Biochemist: The target is a BspA family leucine-rich repeat surface protein from an unclassified Spiroplasma, possibly just one domain.

Target: MSKTNVYQKIVLKRVAIPDLSKWNVEKVIDMRSMFAGAEKFNQDLSDWDTSNVKDMNFMFYDAKKFNQDLSVWKVEKVIEYIDFFWNSGVTDIKKMPKFNN

Starting minibinder: PKKTRIVEGRAKNEGAFIAAVIRTMRQAVAEMKDPDQEIELDVYPTIDEDDGTVDYRIRYEVN

The two are predicted to dock like this:
Amino acid sequence: MSKTNVYQKIVLKRVAIPDLSKWNVEKVIDMRSMFAGAEKFNQDLSDWDTSNVKDMNFMFYDAKKFNQDLSVWKVEKVIEYIDFFWNSGVTDIKKMPKFNN
Amino acid sequence: PKKTRIVEGRAKNEGAFIAAVIRTMRQAVAEMKDPDQEIELDVYPTIDEDDGTVDYRIRYEVN
Repeated sequence: MSKTNVYQKIVLKRVAIPDLSKWNVEKVIDMRSMFAGAEKFNQDLSDWDTSNVKDMNFMFYDAKKFNQDLSVWKVEKVIEYIDFFWNSGVTDIKKMPKFNN
Repeated sequence: PKKTRIVEGRAKNEGAFIAAVIRTMRQAVAEMKDPDQEIELDVYPTIDEDDGTVDYRIRYEVN
């Protein structure tokens, strides 16, 4: 059998998403809308390995409290990033990932 | 009385599965009304090692 089953339990407490900063996302290709509308989310994701991501469209769209510095993200493979920080808590353009033009 | 939520799907790859887990966590948090409430997500992925697809079931209970 070439199938693998891996059970996991995630505990959610007090109207908050668990700390995602240490999650291994190196194999993620598609982050489209991942935190869209996450109005209370403000975790430091600067340590995420984004080097294989191709789509970041709407990733923090309407993430109204999100204000983290993502300028260190590796975004060389990102081809779509429409409205990445639209209506988010980020007001400093220097915190934007350095997307390809 | 508690209600059981079941989220099932087939993710085309590991990244899509991670996004589904995050989306399900956001959904469960949005359903919490009591500040002391705790929700446990039981996550059951089945990974096809040949093509990388992930069949998954995520189960949790809400008030």

Structural biologist: Every structure and binding outcome here is computed, not measured.

Biochemist: The first variant changes binder methionine 25 to arginine, arginine 26 to threonine and aspartate 42 to methionine. On the target, Met25 rests against Ile10, Leu12, Pro18 and Trp23, Arg26 hydrogen-bonds to Ala36's backbone, and Asp42 to Tyr7. Is this a poorer predicted binder?

Structural biologist: Yes, poorer, with no reliable placement. Burying arginine among those hydrophobic residues is probably costly, though the mutations aren't separated.

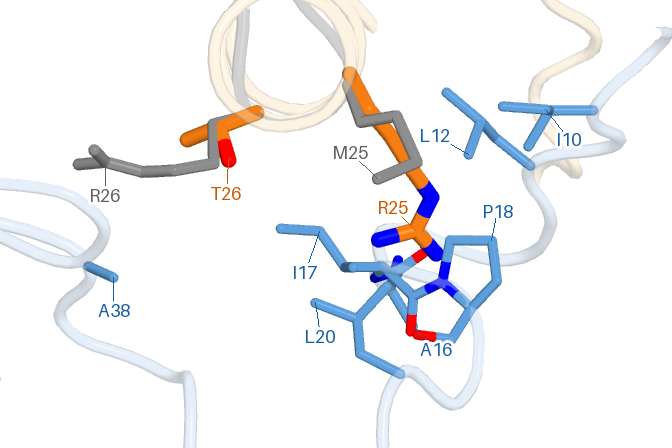
Methionine 25 to arginine and arginine 26 to threonine, overlaid on the earlier pose near target Ile10, Leu12 and Ala38, with old side chains gray, new ones orange and target residues blue. These views use one predicted model apiece and draw its polar contacts as dashes; a bond that most other predictions lack is treated as absent in the text.

Biochemist: Helical Ile22 contacts target Leu20, Met34 and Phe35, and Glu49 pairs backbones with target Ser2. Is isoleucine 22 to arginine with glutamate 49 to aspartate a predicted improvement?

Structural biologist: No, a step backward, and the pose is uncertain. I suspect the charge aimed at a greasy patch.

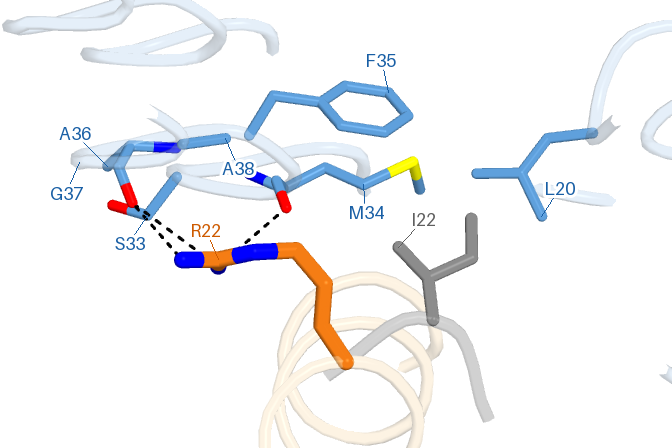
Isoleucine 22 to arginine, near target Leu20, Met34 and Phe35.

Biochemist: Helical Gly15 grazes target Val28 and Asp30. Would glycine 15 to valine bind better or worse?

Structural biologist: Worse, the model predicts, without settling on a pose. There may be no room for a branched side chain.

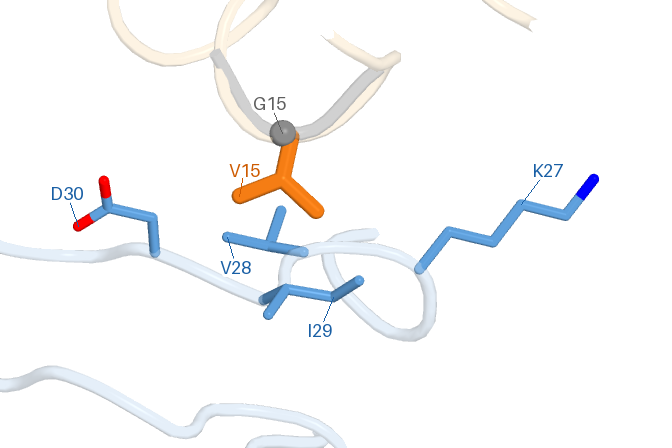
Glycine 15 to valine, overlaid on the earlier pose beside target Val28 and Asp30.

Biochemist: Glu14 lies against target Lys27, and Glu40 against target Lys9. Should glutamate 14 to leucine with glutamate 40 to aspartate bind worse?

Structural biologist: Yes, it is expected to, and no dependable complex emerges. Removing one acid and shortening another could weaken attraction to those lysines.

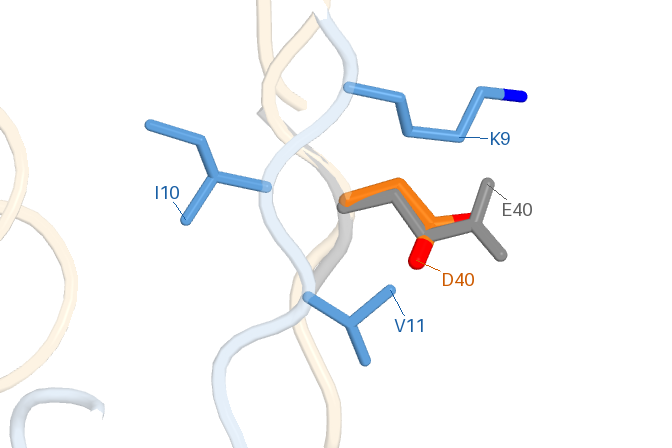
Glutamate 40 to aspartate, overlaid on the earlier pose near target Lys9.

Biochemist: Ile47 pairs its backbone with target Thr4. Does isoleucine 47 to aspartate raise predicted binding?

Structural biologist: No, it stays about the same. Asp47 has no stable contact, and neighboring backbone bonds to target Ser2 and Val6 vanish, so this stretch seems dispensable. The starting design remains the incumbent.

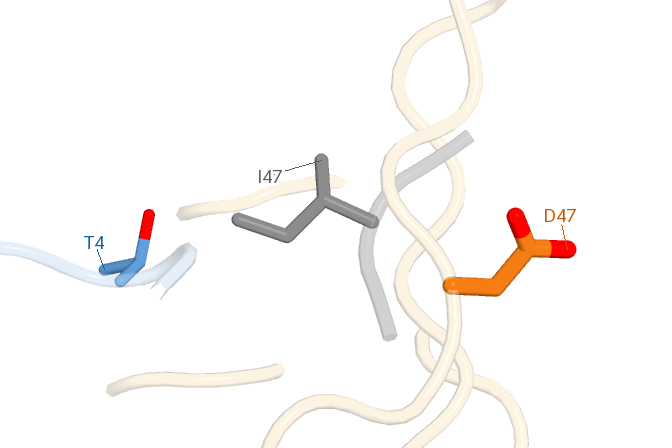
Isoleucine 47 to aspartate, beside target Thr4.

Biochemist: Take glutamate 14 to aspartate, alanine 16 to glutamate and phenylalanine 17 to valine. Of these helix residues, only Glu14 has a steady partner, target Lys27. Is the predicted binding poorer?

Structural biologist: No, better, and all three carry forward. Asp14 forms a salt bridge with target Lys27, while Val17 makes no lasting contact. Glu16 hydrogen-bonds to the backbone of target Ile29 and Asp30, despite the latter's like charge. These polar links may anchor the helix's start, but none can be credited alone.

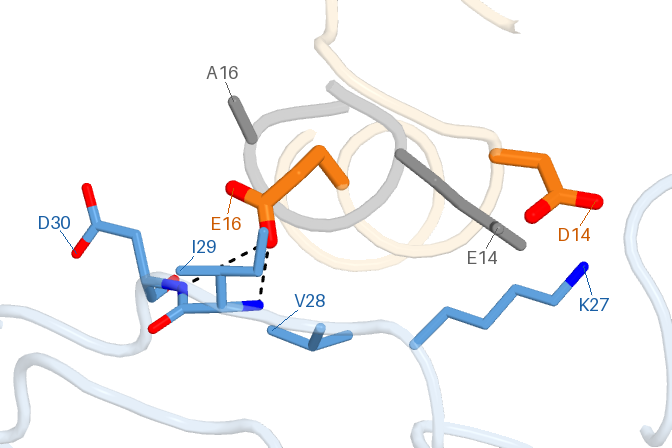
Alanine 16 to glutamate and glutamate 14 to aspartate, beside target Lys27, Ile29 and Asp30.

Biochemist: Arg26 now bonds to the backbone of target Met34 and Ala36 and touches Phe35. Leu41 pairs backbones with target Ile10 and touches Leu12. Are arginine 26 to methionine and leucine 41 to methionine a predicted improvement?

Structural biologist: Yes, and this becomes the incumbent. Met41 keeps leucine's contacts, while Met26 settles against target Phe35 and Phe41. A flexible, nonpolar chain plausibly suits those rings, although both mutations arrive together.

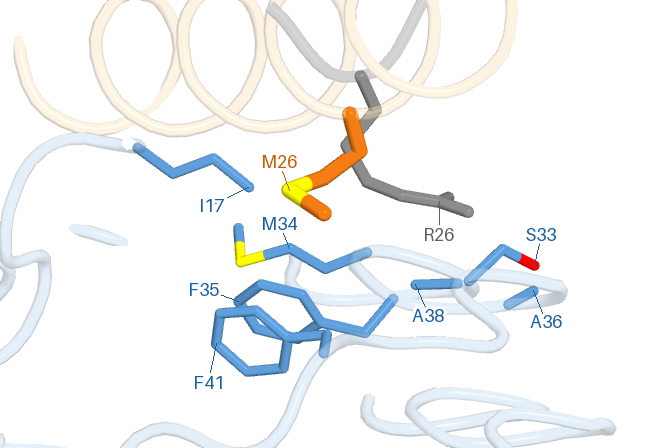
Arginine 26 to methionine, near target Phe35 and Phe41.

Biochemist: Ile22 now meets target Trp23, Met34, Phe35 and Trp48, and Met25 spans target Ile10, Leu12, Pro18, Leu20 and Trp23. Would isoleucine 22 to methionine with methionine 25 to valine be better or worse?

Structural biologist: Worse, by prediction. Met22 loses target Phe35, and Val25 reaches only Leu12. Being hydrophobic apparently isn't enough without the length and shape to fill the space.

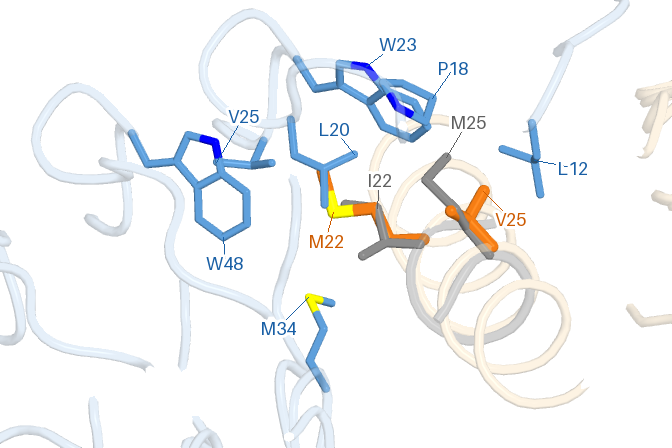
Isoleucine 22 to methionine and methionine 25 to valine, near target Leu12, Trp23 and Met34.

Biochemist: Strand residue Ile39 pairs backbones with target Leu12. Should isoleucine 39 to serine bind worse?

Structural biologist: No, about the same in the model. Serine keeps that backbone bond, which probably explains the tolerance. The incumbent stays.

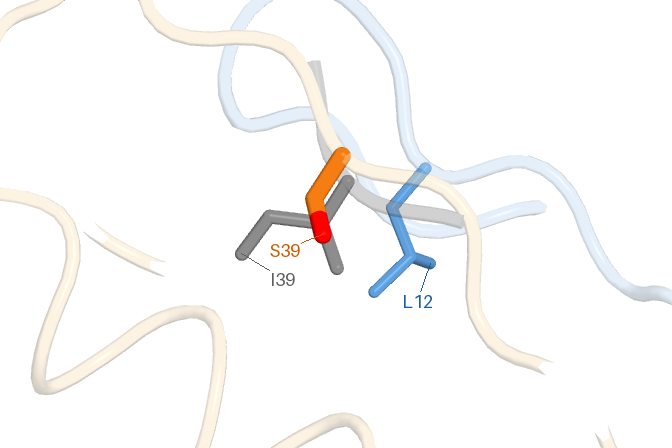
Isoleucine 39 to serine, beside target Leu12.

Biochemist: Consider alanine 19 to leucine, proline 35 to glutamine and aspartate 48 to arginine. On the target, Ala19 skims Val28, Asp30 and Met34, Pro35 skims Arg14, and Asp48 skims Ser2 and Lys3. Does predicted binding rise?

Structural biologist: No, it falls sharply. Leu19 contacts target Met34, Gln35 makes a backbone bond to target Arg14, and Arg48 finds no steady partner. Binder Arg23 loses its salt bridge and hydrogen bond to target Asp30, perhaps because leucine crowds that area.

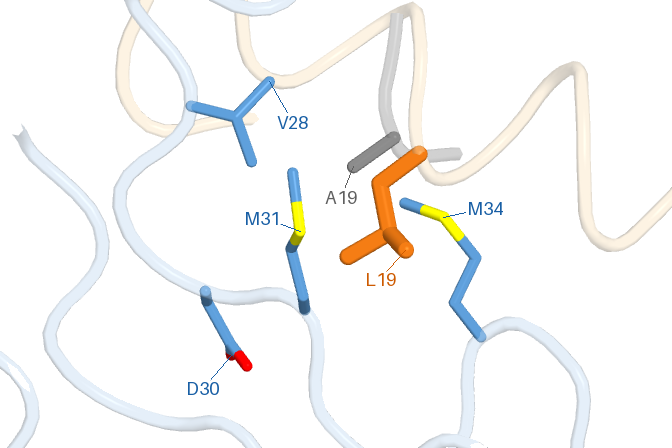
Alanine 19 to leucine, near target Val28, Asp30 and Met34.

Biochemist: Loop residue Asn13 brushes target Lys27 and Ile29, and Ile47 pairs with target Thr4. Is asparagine 13 to phenylalanine with isoleucine 47 to asparagine a poorer predicted binder?

Structural biologist: Yes, far poorer. Phe13 only grazes target Gln8, and Asn47 disengages. Since aspartate was tolerated at 47, I suspect the phenylalanine, but the contacts don't explain so large a drop.

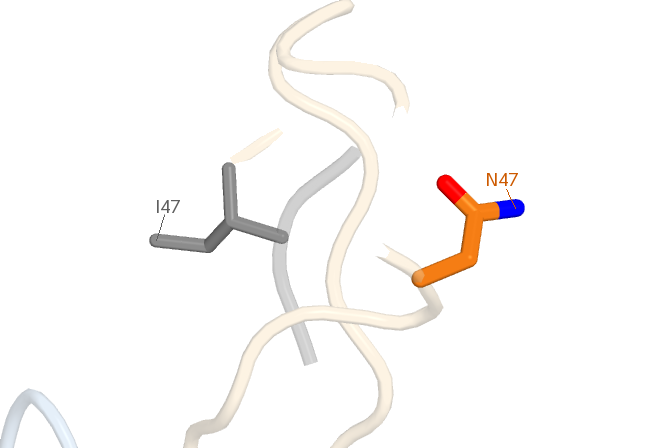
Isoleucine 47 to asparagine, with the old binder overlaid on the new pose and no target residue near enough to draw.

Biochemist: What about methionine 26 to arginine, methionine 32 to isoleucine and glutamine 37 to glutamate? Met26 contacts target Phe35 and Phe41. Met32 touches target Leu12, Lys13 and Arg14, which Gln37 merely skirts. Is that a predicted improvement?

Structural biologist: No, a step backward. Arg26 regains its bonds to the target backbone but loses target Phe41. Ile32 loses target Leu12 and a backbone bond to Arg14, and Glu37 stays peripheral. Reduced hydrophobic packing is a plausible cause.

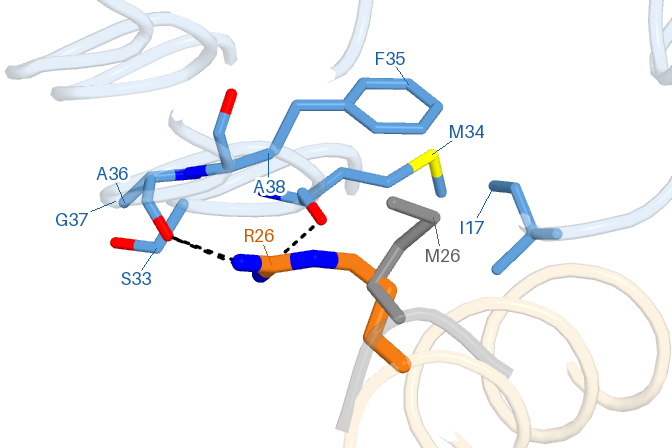
Methionine 26 to arginine, near target Met34, Phe35 and Ala36.

Biochemist: Gly15 grazes target Lys27 and Val28, Ile22 fills its hydrophobic patch, and Tyr44 leans on target Tyr7. Would glycine 15 to isoleucine, isoleucine 22 to arginine and tyrosine 44 to phenylalanine be better or worse?

Structural biologist: Much worse in the prediction, with no trustworthy pose. Bulk at 15 and charge at 22 both echo earlier losses, so either could be responsible.

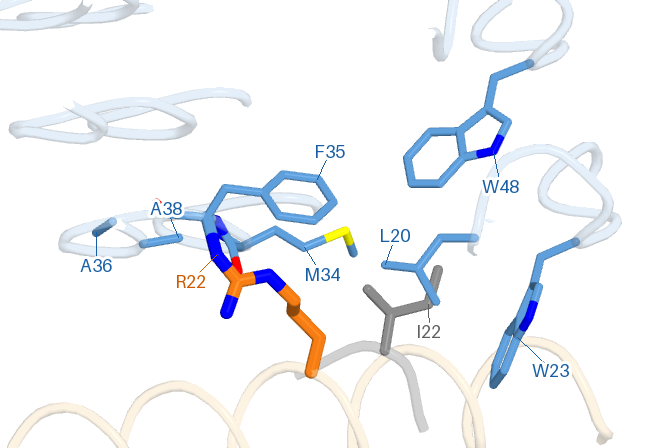
Isoleucine 22 to arginine, near target Trp23, Met34, Phe35 and Trp48.

Biochemist: Asp14 forms a salt bridge with target Lys27. Should reverting it, aspartate 14 to glutamate, weaken binding?

Structural biologist: No, predicted binding improves, making this the incumbent. The bridge persists, and binder Glu16 recovers contacts with target Ile29 and Asp30's backbone. The longer acid may let the helix sit more comfortably, which suggests the earlier gain came from position 16 or 17.

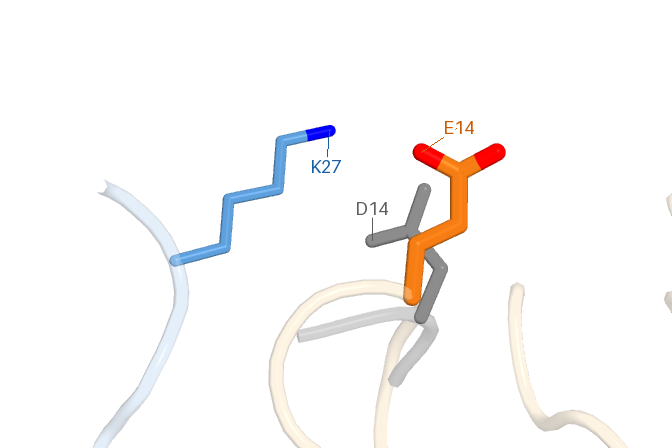
Aspartate 14 to glutamate, beside target Lys27.

Biochemist: Glu8 has no steady target contact, and Pro35 skims target Arg14. Does glutamate 8 to threonine with proline 35 to aspartate increase predicted binding?

Structural biologist: No, it is about level, so the incumbent stays. Thr8 remains unengaged, while Asp35 forms a salt bridge with target Arg14 and touches Val15. Ion pairs on a loop may add little because water competes for them.

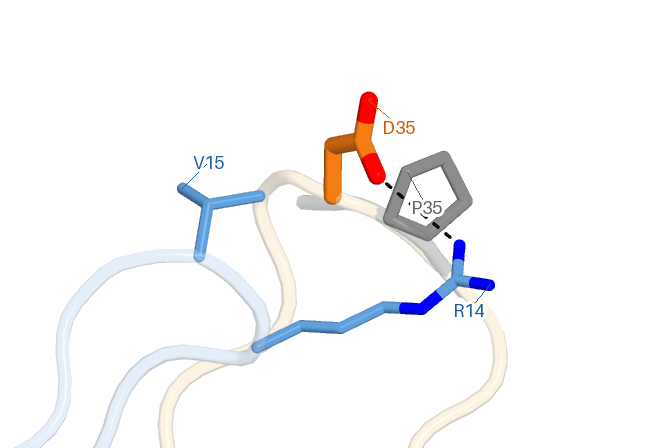
Proline 35 to aspartate, beside target Arg14 and Val15.

Biochemist: Gln37 pairs backbones with target Arg14, while Glu49 pairs with target Ser2 and hydrogen-bonds to Thr4. Is glutamine 37 to glutamate with glutamate 49 to histidine a poorer predicted binder?

Structural biologist: No, a better one, and both are kept. Yet Glu37 is barely in contact and His49 has no stable partner. Binder Val21 gains target Met1 and binder Val29 gains target Leu12, but other contacts disappear, so the reason is unclear.

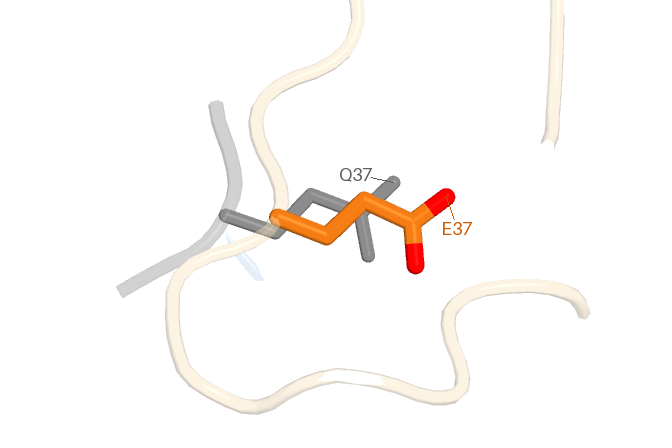
Glutamine 37 to glutamate, with no target residue near enough to draw.

Biochemist: Which design is best overall?

Structural biologist: That last variant, with a confident modelled interface and far better predicted binding than the start. It carries Glu16, Val17, Met26, Glu37, Met41 and His49.

Final design: PKKTRIVEGRAKNEGEVIAAVIRTMMQAVAEMKDPDEEIEMDVYPTIDHDDGTVDYRIRYEVN

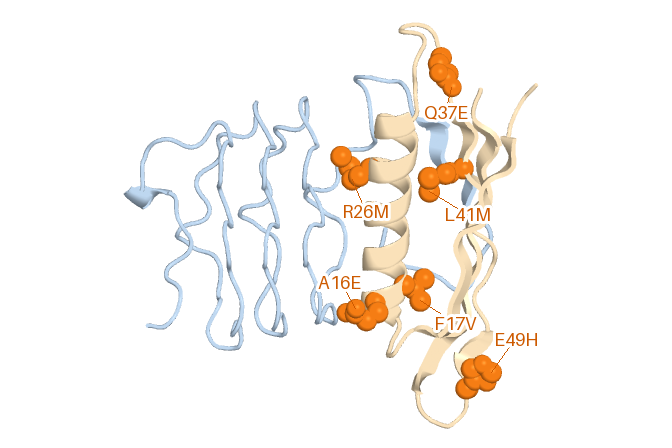
The final complex, with the target pale blue, the binder pale orange and side chains that differ from the start as orange spheres.

Biochemist: What does this target want from a binder?

Structural biologist: The predictions favor a hydrophobic helix face beside a paired strand. On the helix, they favor Ile22 against target Trp23, Met34, Phe35 and Trp48, a long Met25 reaching target Ile10 and Leu12, and Met26 against target Phe35 and Phe41, though none was varied alone. Binder positions 39, 41 and 43 pair backbones with target Leu12, Ile10 and Gln8, and 39 tolerates serine.

Around that core, they favor glutamate over aspartate at 14, Glu16 bonding to the target backbone, Arg23 facing target Asp30 and Glu40 facing target Lys9. They disfavor enlarging Gly15 and, less certainly since these came with other mutations, bulk at 13 or 19, arginine at 22 or 25, and shortening Met25.